Engineer: Which surface of the target does the binder cover?

Analyst: A patch of strands and neighbouring loops, along with both ends of the chain, on a virion structural protein from an unclassified Caudoviricetes phage. Nothing here is measured: every structure and outcome is a prediction.

Engineer: The target sequence is: MSETLSVKRYIQASEIDDTLSDYIGRTFIVKRNGITTAVTLDKVKTNKIYLKRMGDRQDGFSLPRAEFGKYYQLAP

The binder is a nanobody, numbered sequentially along its chain, and starts as: QVQLVESGGGSVQAGGSLRLSCAASGYTSSISIVGWFRQAPGKEREGVAALIVGVGITYYADSVKGRFTVSLDNAKNTVYLQMNSLKPEDTALYYCAAATTLRGSWSNPGNYDYWGQGTQVTVSA

A model of the two together, with the target as the first chain:
């Protein structure tokens, strides 16, 4: 493992789906159209995931749990 | 296991520039975010800027947007805060902070595990 500040490992959200509630409060990353966005995992429900953007004035939003697993990665 | 040392503070006149450095040592591969905070006399410590390591996402307080820039030099394990167009209201003790786990708001001091001792910035009218 590299000892530099820039090298980090990310885990696909689908790989931890069974235990997602343990990661409430943690930051996840999604890259869409060349833009990388950081979000905080707020709530985990059977079919929906609730997220907050990591800025100071971010509104919460939700998406289907399957879509979260497909596109989001747990940050270190 | 992580040590942070700030430097680069000093006195400047309004409109001037300073660059602060935050040198990280120890188990630096564990750092996921570095933030800059400041505290003026009689005020609470407030978030100024932050950088998420690896992906390079940055955040800024509204009061410093367009004037301050946070950046990372991986080769030196050093995070910089470039402060331009300084105002007397920027006078404060500036701290760098780091966290090993990314969680919650970038601007909440409670989300950071390691803190430097601070470097004074004084901006005169």
């Amino acid at each position: 493992m590299s000892e530099t500040l820039s090298v980090k490992r990310y885990i696909q959200a689908s790989e931890i789906d069974d235990t997602l509630s343990d990661y409430i409060g943690r930051t996840f990353i999604v890259k869409r159209n060349g833009i990388t966005t950081a979000v905080t995992l707020d709530k985990v429900k059977t079919n929906k995931i609730y997220l907050k953007r990591m800025g100071d004035r971010q509104d919460g939003f939700s998406l289907p749990r399957a879509e979260f697993g497909k596109y989001y990665q747990l940050a270190p | 296991q992580v040590q942070l040392v700030e430097s680069g503070g000093g006195s400047v006149q309004a409109g001037g520039s300073l660059r602060l450095s935050c040198a990280a040592s120890g188990y630096t591969s564990s750092i996921s975010i570095v933030g800059w905070f400041r505290q003026a006399p009689g005020k609470e410590r407030e978030g100024v800027a932050a950088l998420i390591v690896g992906v390079g996402i940055t955040y800024y307080a509204d009061s410093v947007k367009g004037r301050f820039t946070v950046s990372l030099d991986n080769a030196k394990n050093t995070v910089y805060l470039q402060m331009n167009s300084l105002k007397p209201e920027d006078t404060a003790l500036y701290y760098c902070a780091a966290a090993t786990t990314l969680r919650g708001s970038w601007s909440n001091p409670g989300n950071y595990d390691y803190w430097g001792q601070g470097t004074q910035v004084t901006v005169s009218a």

How should V55F, in CDR2, rank against this starting design?

Analyst: Below it in predicted binding. Neither version has a reliable pose, so contacts cannot say why.

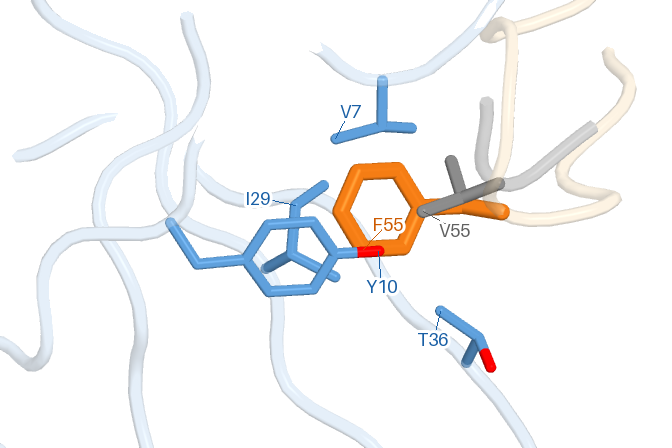
V55F near target V7, Y10, I29 and T36, with the old side chain gray, the new one orange and target residues blue. Dashes in these pictures mark polar contacts in a single prediction; the text goes by what most predictions agree on, which may be fewer bonds.

Engineer: Is combining S30G in CDR1, Y59E in CDR2 and S105R in CDR3 likely to hurt?

Analyst: Yes, it is predicted to. The pose remains uncertain, and no one mutation can be blamed.

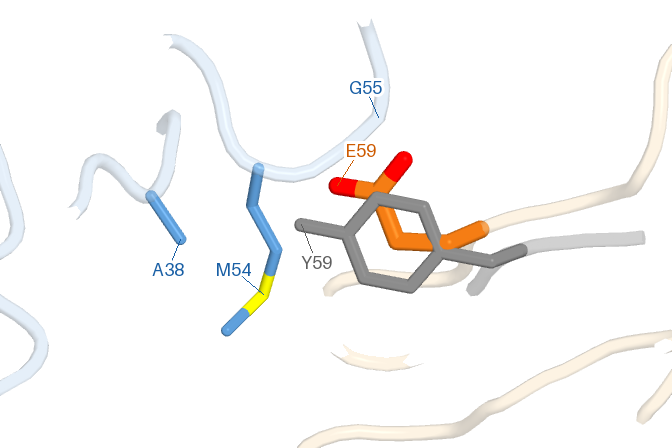
Y59E near target A38, M54 and G55.

Engineer: Does Y59M alone favour binding or disfavour it?

Analyst: It disfavours it in the prediction. A flexible chain replaces an aromatic ring, but without a trustworthy pose I cannot name a lost contact.

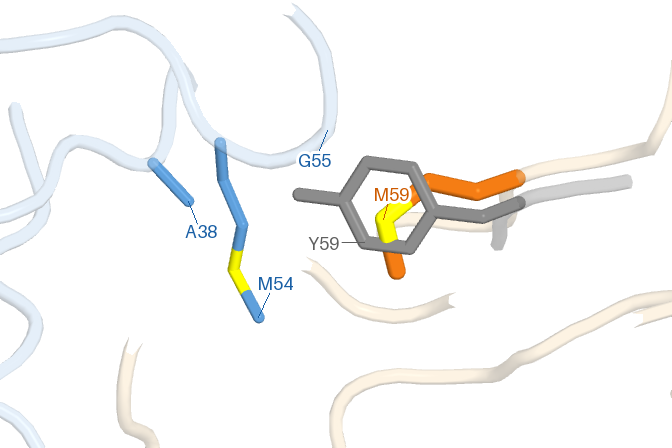
Y59M near target A38, M54 and G55.

Engineer: Where does I57L, also in CDR2, rank?

Analyst: Above the start in predicted binding, so it becomes the incumbent, the best design so far. A credible pose appears, with L57 resting on target T36, T37 and A38. Leucine branches farther from the backbone than isoleucine, which may let it lie better against these small strand residues.

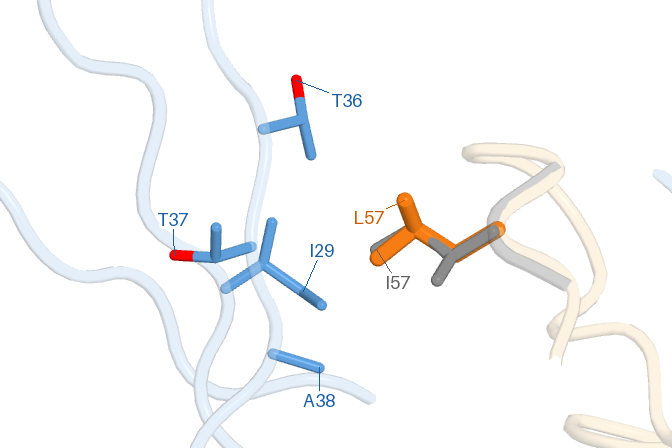
I57L near target I29, T36, T37 and A38.

Engineer: Would S29E, in CDR1, harm the interaction?

Analyst: No, predicted binding stays about the same, and the incumbent stands. Serine and glutamate both hydrogen-bond to target K8 through their backbone, so the side chain probably matters little.

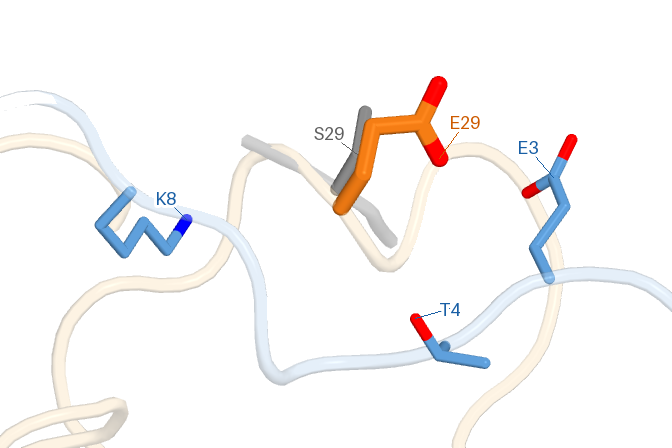
S29E near target E3, T4 and K8.

Engineer: Does W106N, in CDR3, favour binding?

Analyst: It strongly disfavours it in the model. W106 lies against target M54, and with asparagine the pose becomes unreliable. A small polar amide presumably cannot replace the broad ring that covers the methionine.

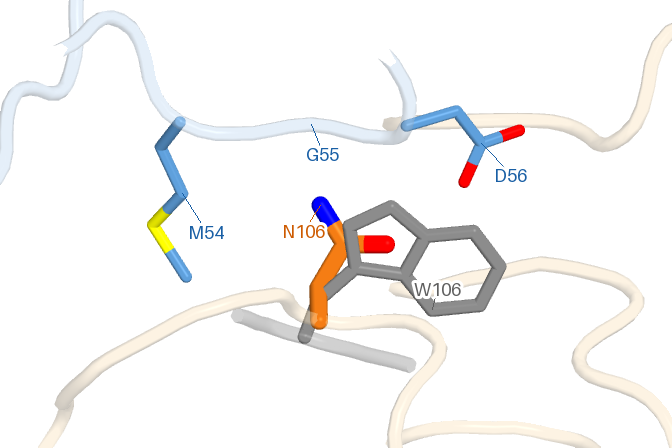
W106N near target M54, G55 and D56.

Engineer: How does the CDR3 mutant T101F compare with the incumbent?

Analyst: It is predicted to bind less well. T101 sits against target R26, while the mutant has no dependable pose. The ring may be too bulky there.

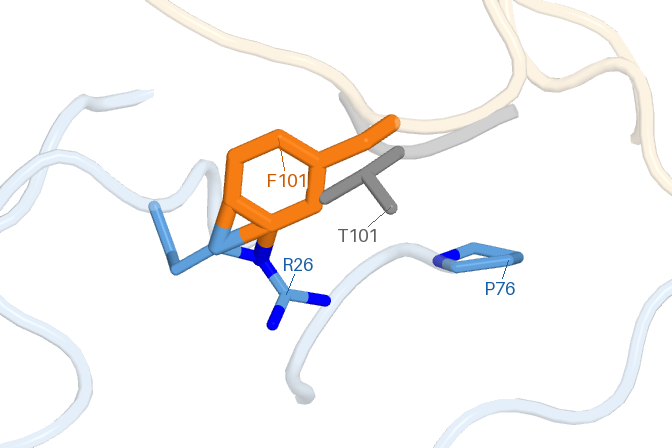
T101F near target R26 and P76.

Engineer: Is G54D in CDR2, together with L102A and N108D in CDR3, likely to hurt?

Analyst: No, it is predicted to help, and all three carry forward. Binder G54 only grazes target L5 and S6, whereas D54 packs against target K8 and Y10 and forms a salt bridge with K8. A102 gives up leucine's contact with target A75 but keeps the packing on T27 and the backbone hydrogen bonds to T27 and P76. Residue 108 makes no lasting contact either way.

Elsewhere, binder R103 gains a backbone hydrogen bond to target T27, while binder V53 and N74 let go of target L5 and S6, respectively. The charge pair is a plausible reason for the gain, but this mutant cannot apportion the credit.

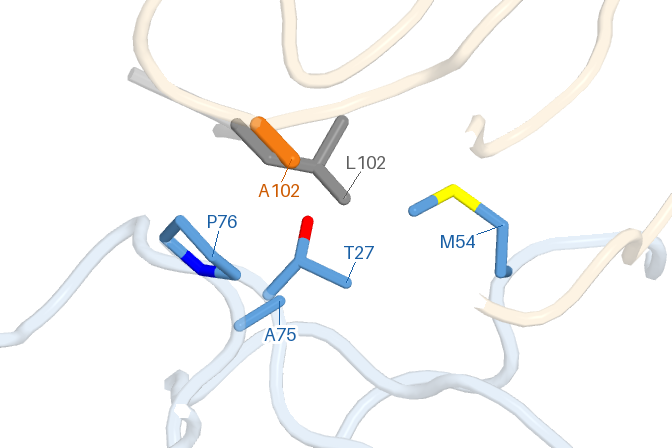
L102A near target T27, M54, A75 and P76.

Engineer: On this incumbent, does V55F favour binding or disfavour it?

Analyst: It greatly favours predicted binding, and gives the new incumbent. Valine reaches only target Y10, while phenylalanine spans Y10, I29, T36 and A75, apparently filling a largely nonpolar patch. The pose shifts: binder I31 loses its backbone hydrogen bond to target K8, I31 and V53 settle on target M1, and binder S32 meets target P76. The same mutation hurts the starting design, so the ring probably pays off only once other residues position the loop.

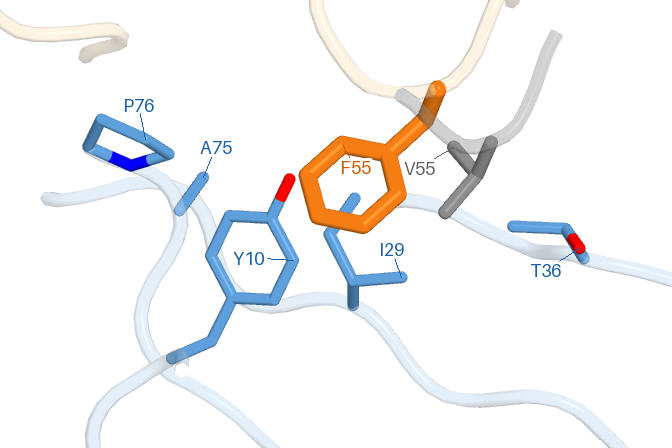
V55F near target Y10, I29, T36, A75 and P76.

Engineer: How should A102Y rank?

Analyst: Far below the incumbent in predicted binding. The backbone of A102 bonds to target T27 and P76, and with tyrosine no convincing pose remains. Leucine preserves those bonds in an earlier design, so the site tolerates some bulk, but a rigid ring may push the backbones apart.

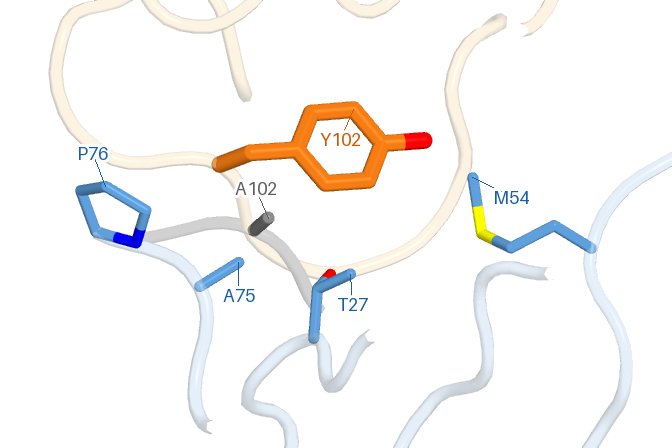
A102Y near target T27, M54, A75 and P76.

Engineer: Is Y59H likely to weaken the interaction?

Analyst: Yes, severely, according to the prediction. Binder Y59 lies on target M54 and G55, and histidine leaves the pose uncertain. Its smaller, more polar ring probably covers that loop poorly.

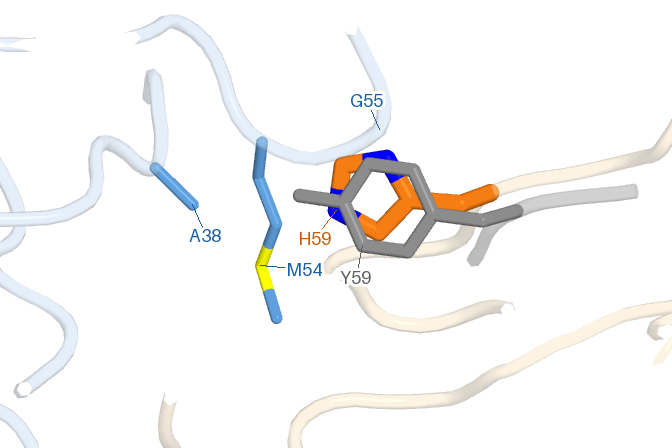
Y59H near target A38, M54 and G55.

Engineer: Does G110K, in CDR3, favour binding or disfavour it?

Analyst: Neither, the model suggests, so it is not kept. Neither glycine nor lysine holds a contact with the target. Binder D54 loses its packing against target K8, with no evident cost.

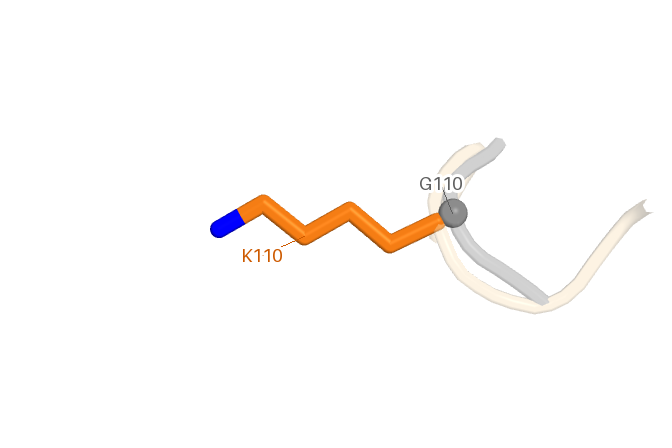
G110K, with no target residue close enough to be drawn.

Engineer: Where does Y59W rank?

Analyst: Far below the incumbent in predicted binding. Tryptophan keeps target M54 but trades G55 for A38, and binder I31, V53 and S32 lose their packing on target M1 and P76. With methionine and histidine also faring worse, the position seems to need tyrosine's particular size and shape.

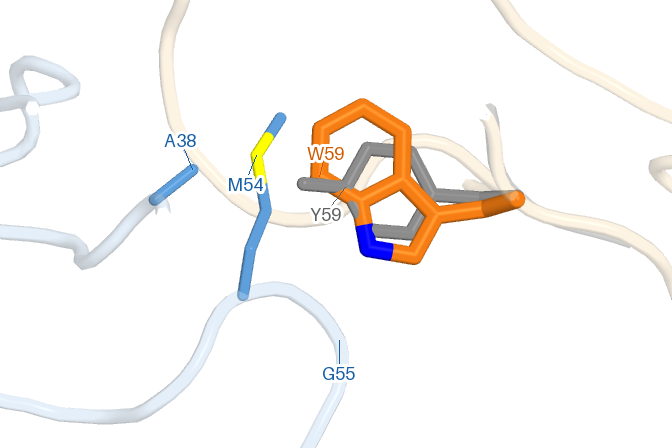
Y59W near target A38, M54 and G55.

Engineer: Would I52F and F55Y in CDR2, with S105G in CDR3, be harmful?

Analyst: Yes, weaker binding is predicted. F52 packs on target T27 and A38, which isoleucine only brushes. Y55 keeps target Y10, I29 and A75 but exchanges T36 for P76. Residue 105 goes from skimming target Q58 to skimming M54.

Binder A102 and G104 gain backbone hydrogen bonds to target R26 and T40, respectively, but packing on the target's ends is lost at M1, S2 and, for binder S32, P76. That loss may outweigh the gains, though the responsible mutation is unclear.

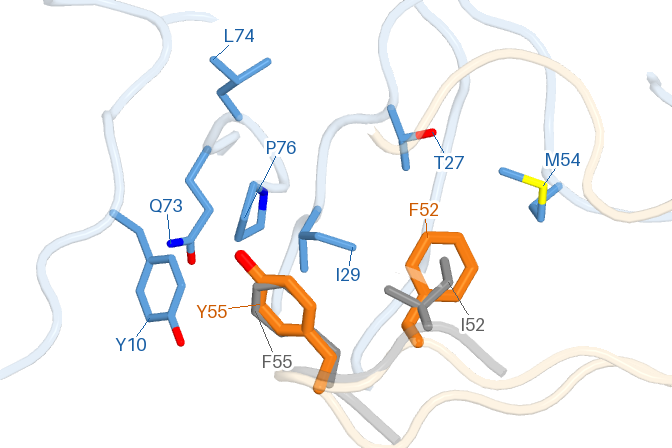
F55Y and I52F near target Y10, T27, I29, M54, Q73, L74 and P76.

Engineer: Does S29R favour binding?

Analyst: It makes little predicted difference and is not adopted. Serine just reaches target M1, and arginine adds only a glancing contact with E3. With either charge tolerated, this position looks peripheral.

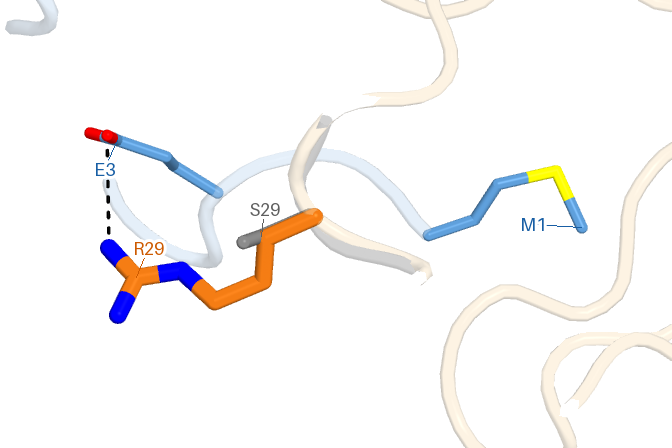
S29R near target M1 and E3.

Engineer: How does the CDR2 mutant with I52L, D54N and F55L rank?

Analyst: Far below the incumbent in predicted binding. L52 remains marginal, brushing target A38 and M54 but no longer T27. N54 still packs on target Y10, but loses aspartate's hydrogen bond to it and all contact with K8. L55 keeps target Y10 and I29 but misses T36 and A75. The pose moves, and packing on target M1 and P76 is lost. Both the missing charge and the smaller side chain could contribute.

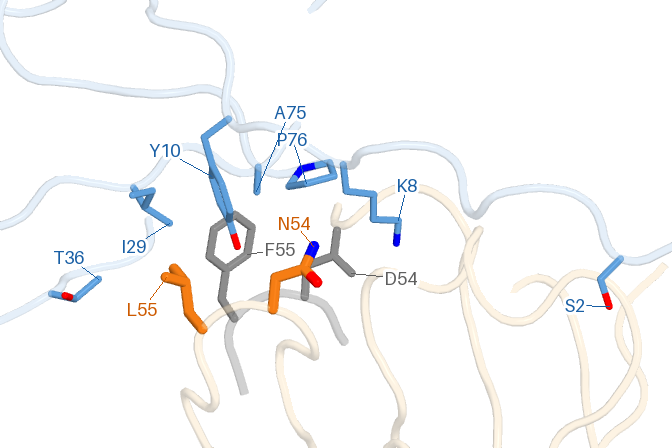
D54N and F55L near target S2, K8, Y10, I29, T36, A75 and P76.

Engineer: Is S32A, in CDR1, likely to hurt?

Analyst: No, predicted binding is roughly unchanged, and the incumbent stays. Alanine still packs against target P76, so serine's hydrogen bond to that residue's backbone appears dispensable.

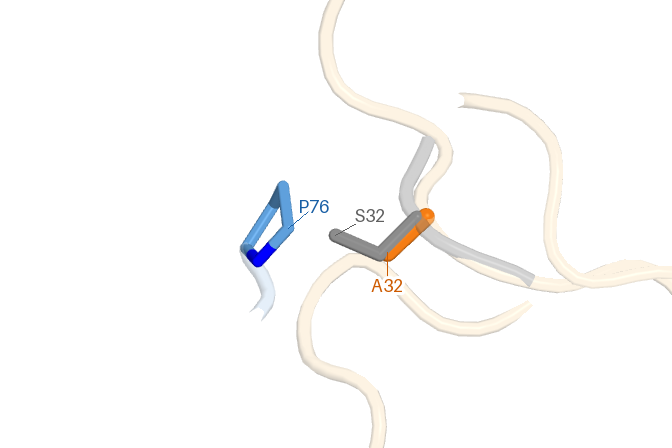
S32A near target P76.

Engineer: Does D54N by itself favour binding or disfavour it?

Analyst: It sharply disfavours predicted binding. Asparagine loses the salt bridge to target K8 and the hydrogen bond to Y10, which it now hardly reaches. The pose shifts, and binder I31 and V53 lose their packing on the target's N-terminus. The two side chains are nearly the same size, which points to the negative charge as the anchor.

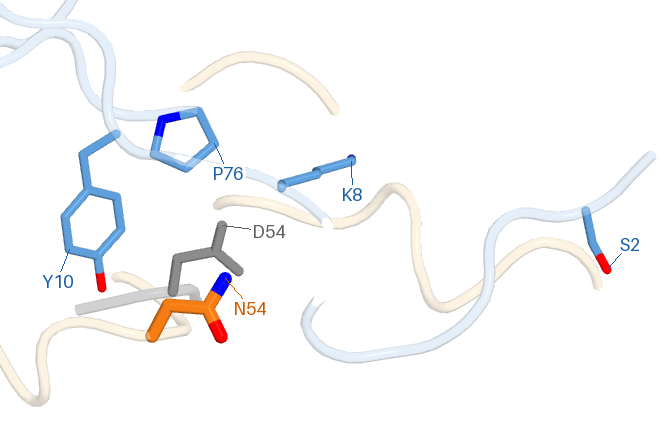
D54N near target S2, K8, Y10 and P76.

Engineer: Which design is best overall?

Analyst: The one carrying G54D, V55F, I57L, L102A and N108D. It is predicted to bind far better than the start, with moderate confidence in its interface.

Its sequence is: QVQLVESGGGSVQAGGSLRLSCAASGYTSSISIVGWFRQAPGKEREGVAALIVDFGLTYYADSVKGRFTVSLDNAKNTVYLQMNSLKPEDTALYYCAAATTARGSWSDPGNYDYWGQGTQVTVSA

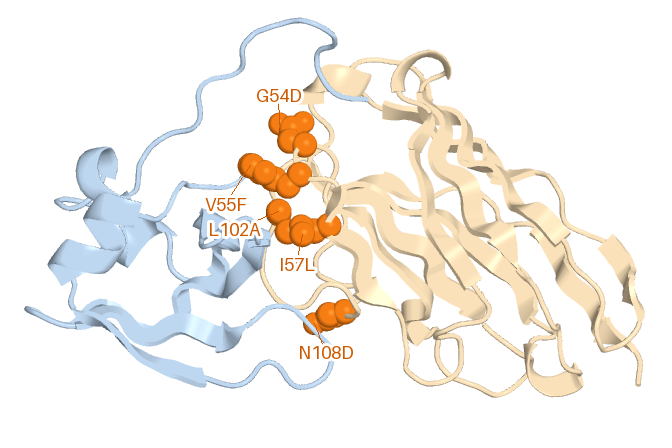
The whole final complex, with the target pale blue, the binder pale orange and side chains that differ from the start as orange spheres.

Engineer: So what does this target want from a binder?

Analyst: In CDR2, the predictions favour aspartate at 54 for target K8 and Y10, phenylalanine at 55 for the patch around Y10 and I29, leucine at 57 for T36 and A38, and tyrosine at 59 for target M54 and G55. In CDR3, they favour tryptophan at 106 on that same target loop, a compact threonine at 101 against target R26, and a residue such as alanine at 102 that lets the backbone pair with target T27 and P76.

Packing by binder I31, V53 and S32 on the target's chain ends accompanies the best predictions. The framework also contacts the N-terminus, and binder K65 pairs with target D56, though no mutant tests those residues. Binder positions 29 and 110 look tolerant, and 32 accepts alanine. The predictions argue against neutralising D54, replacing Y59, making 106 small and polar, or putting aromatic rings at 101 or 102.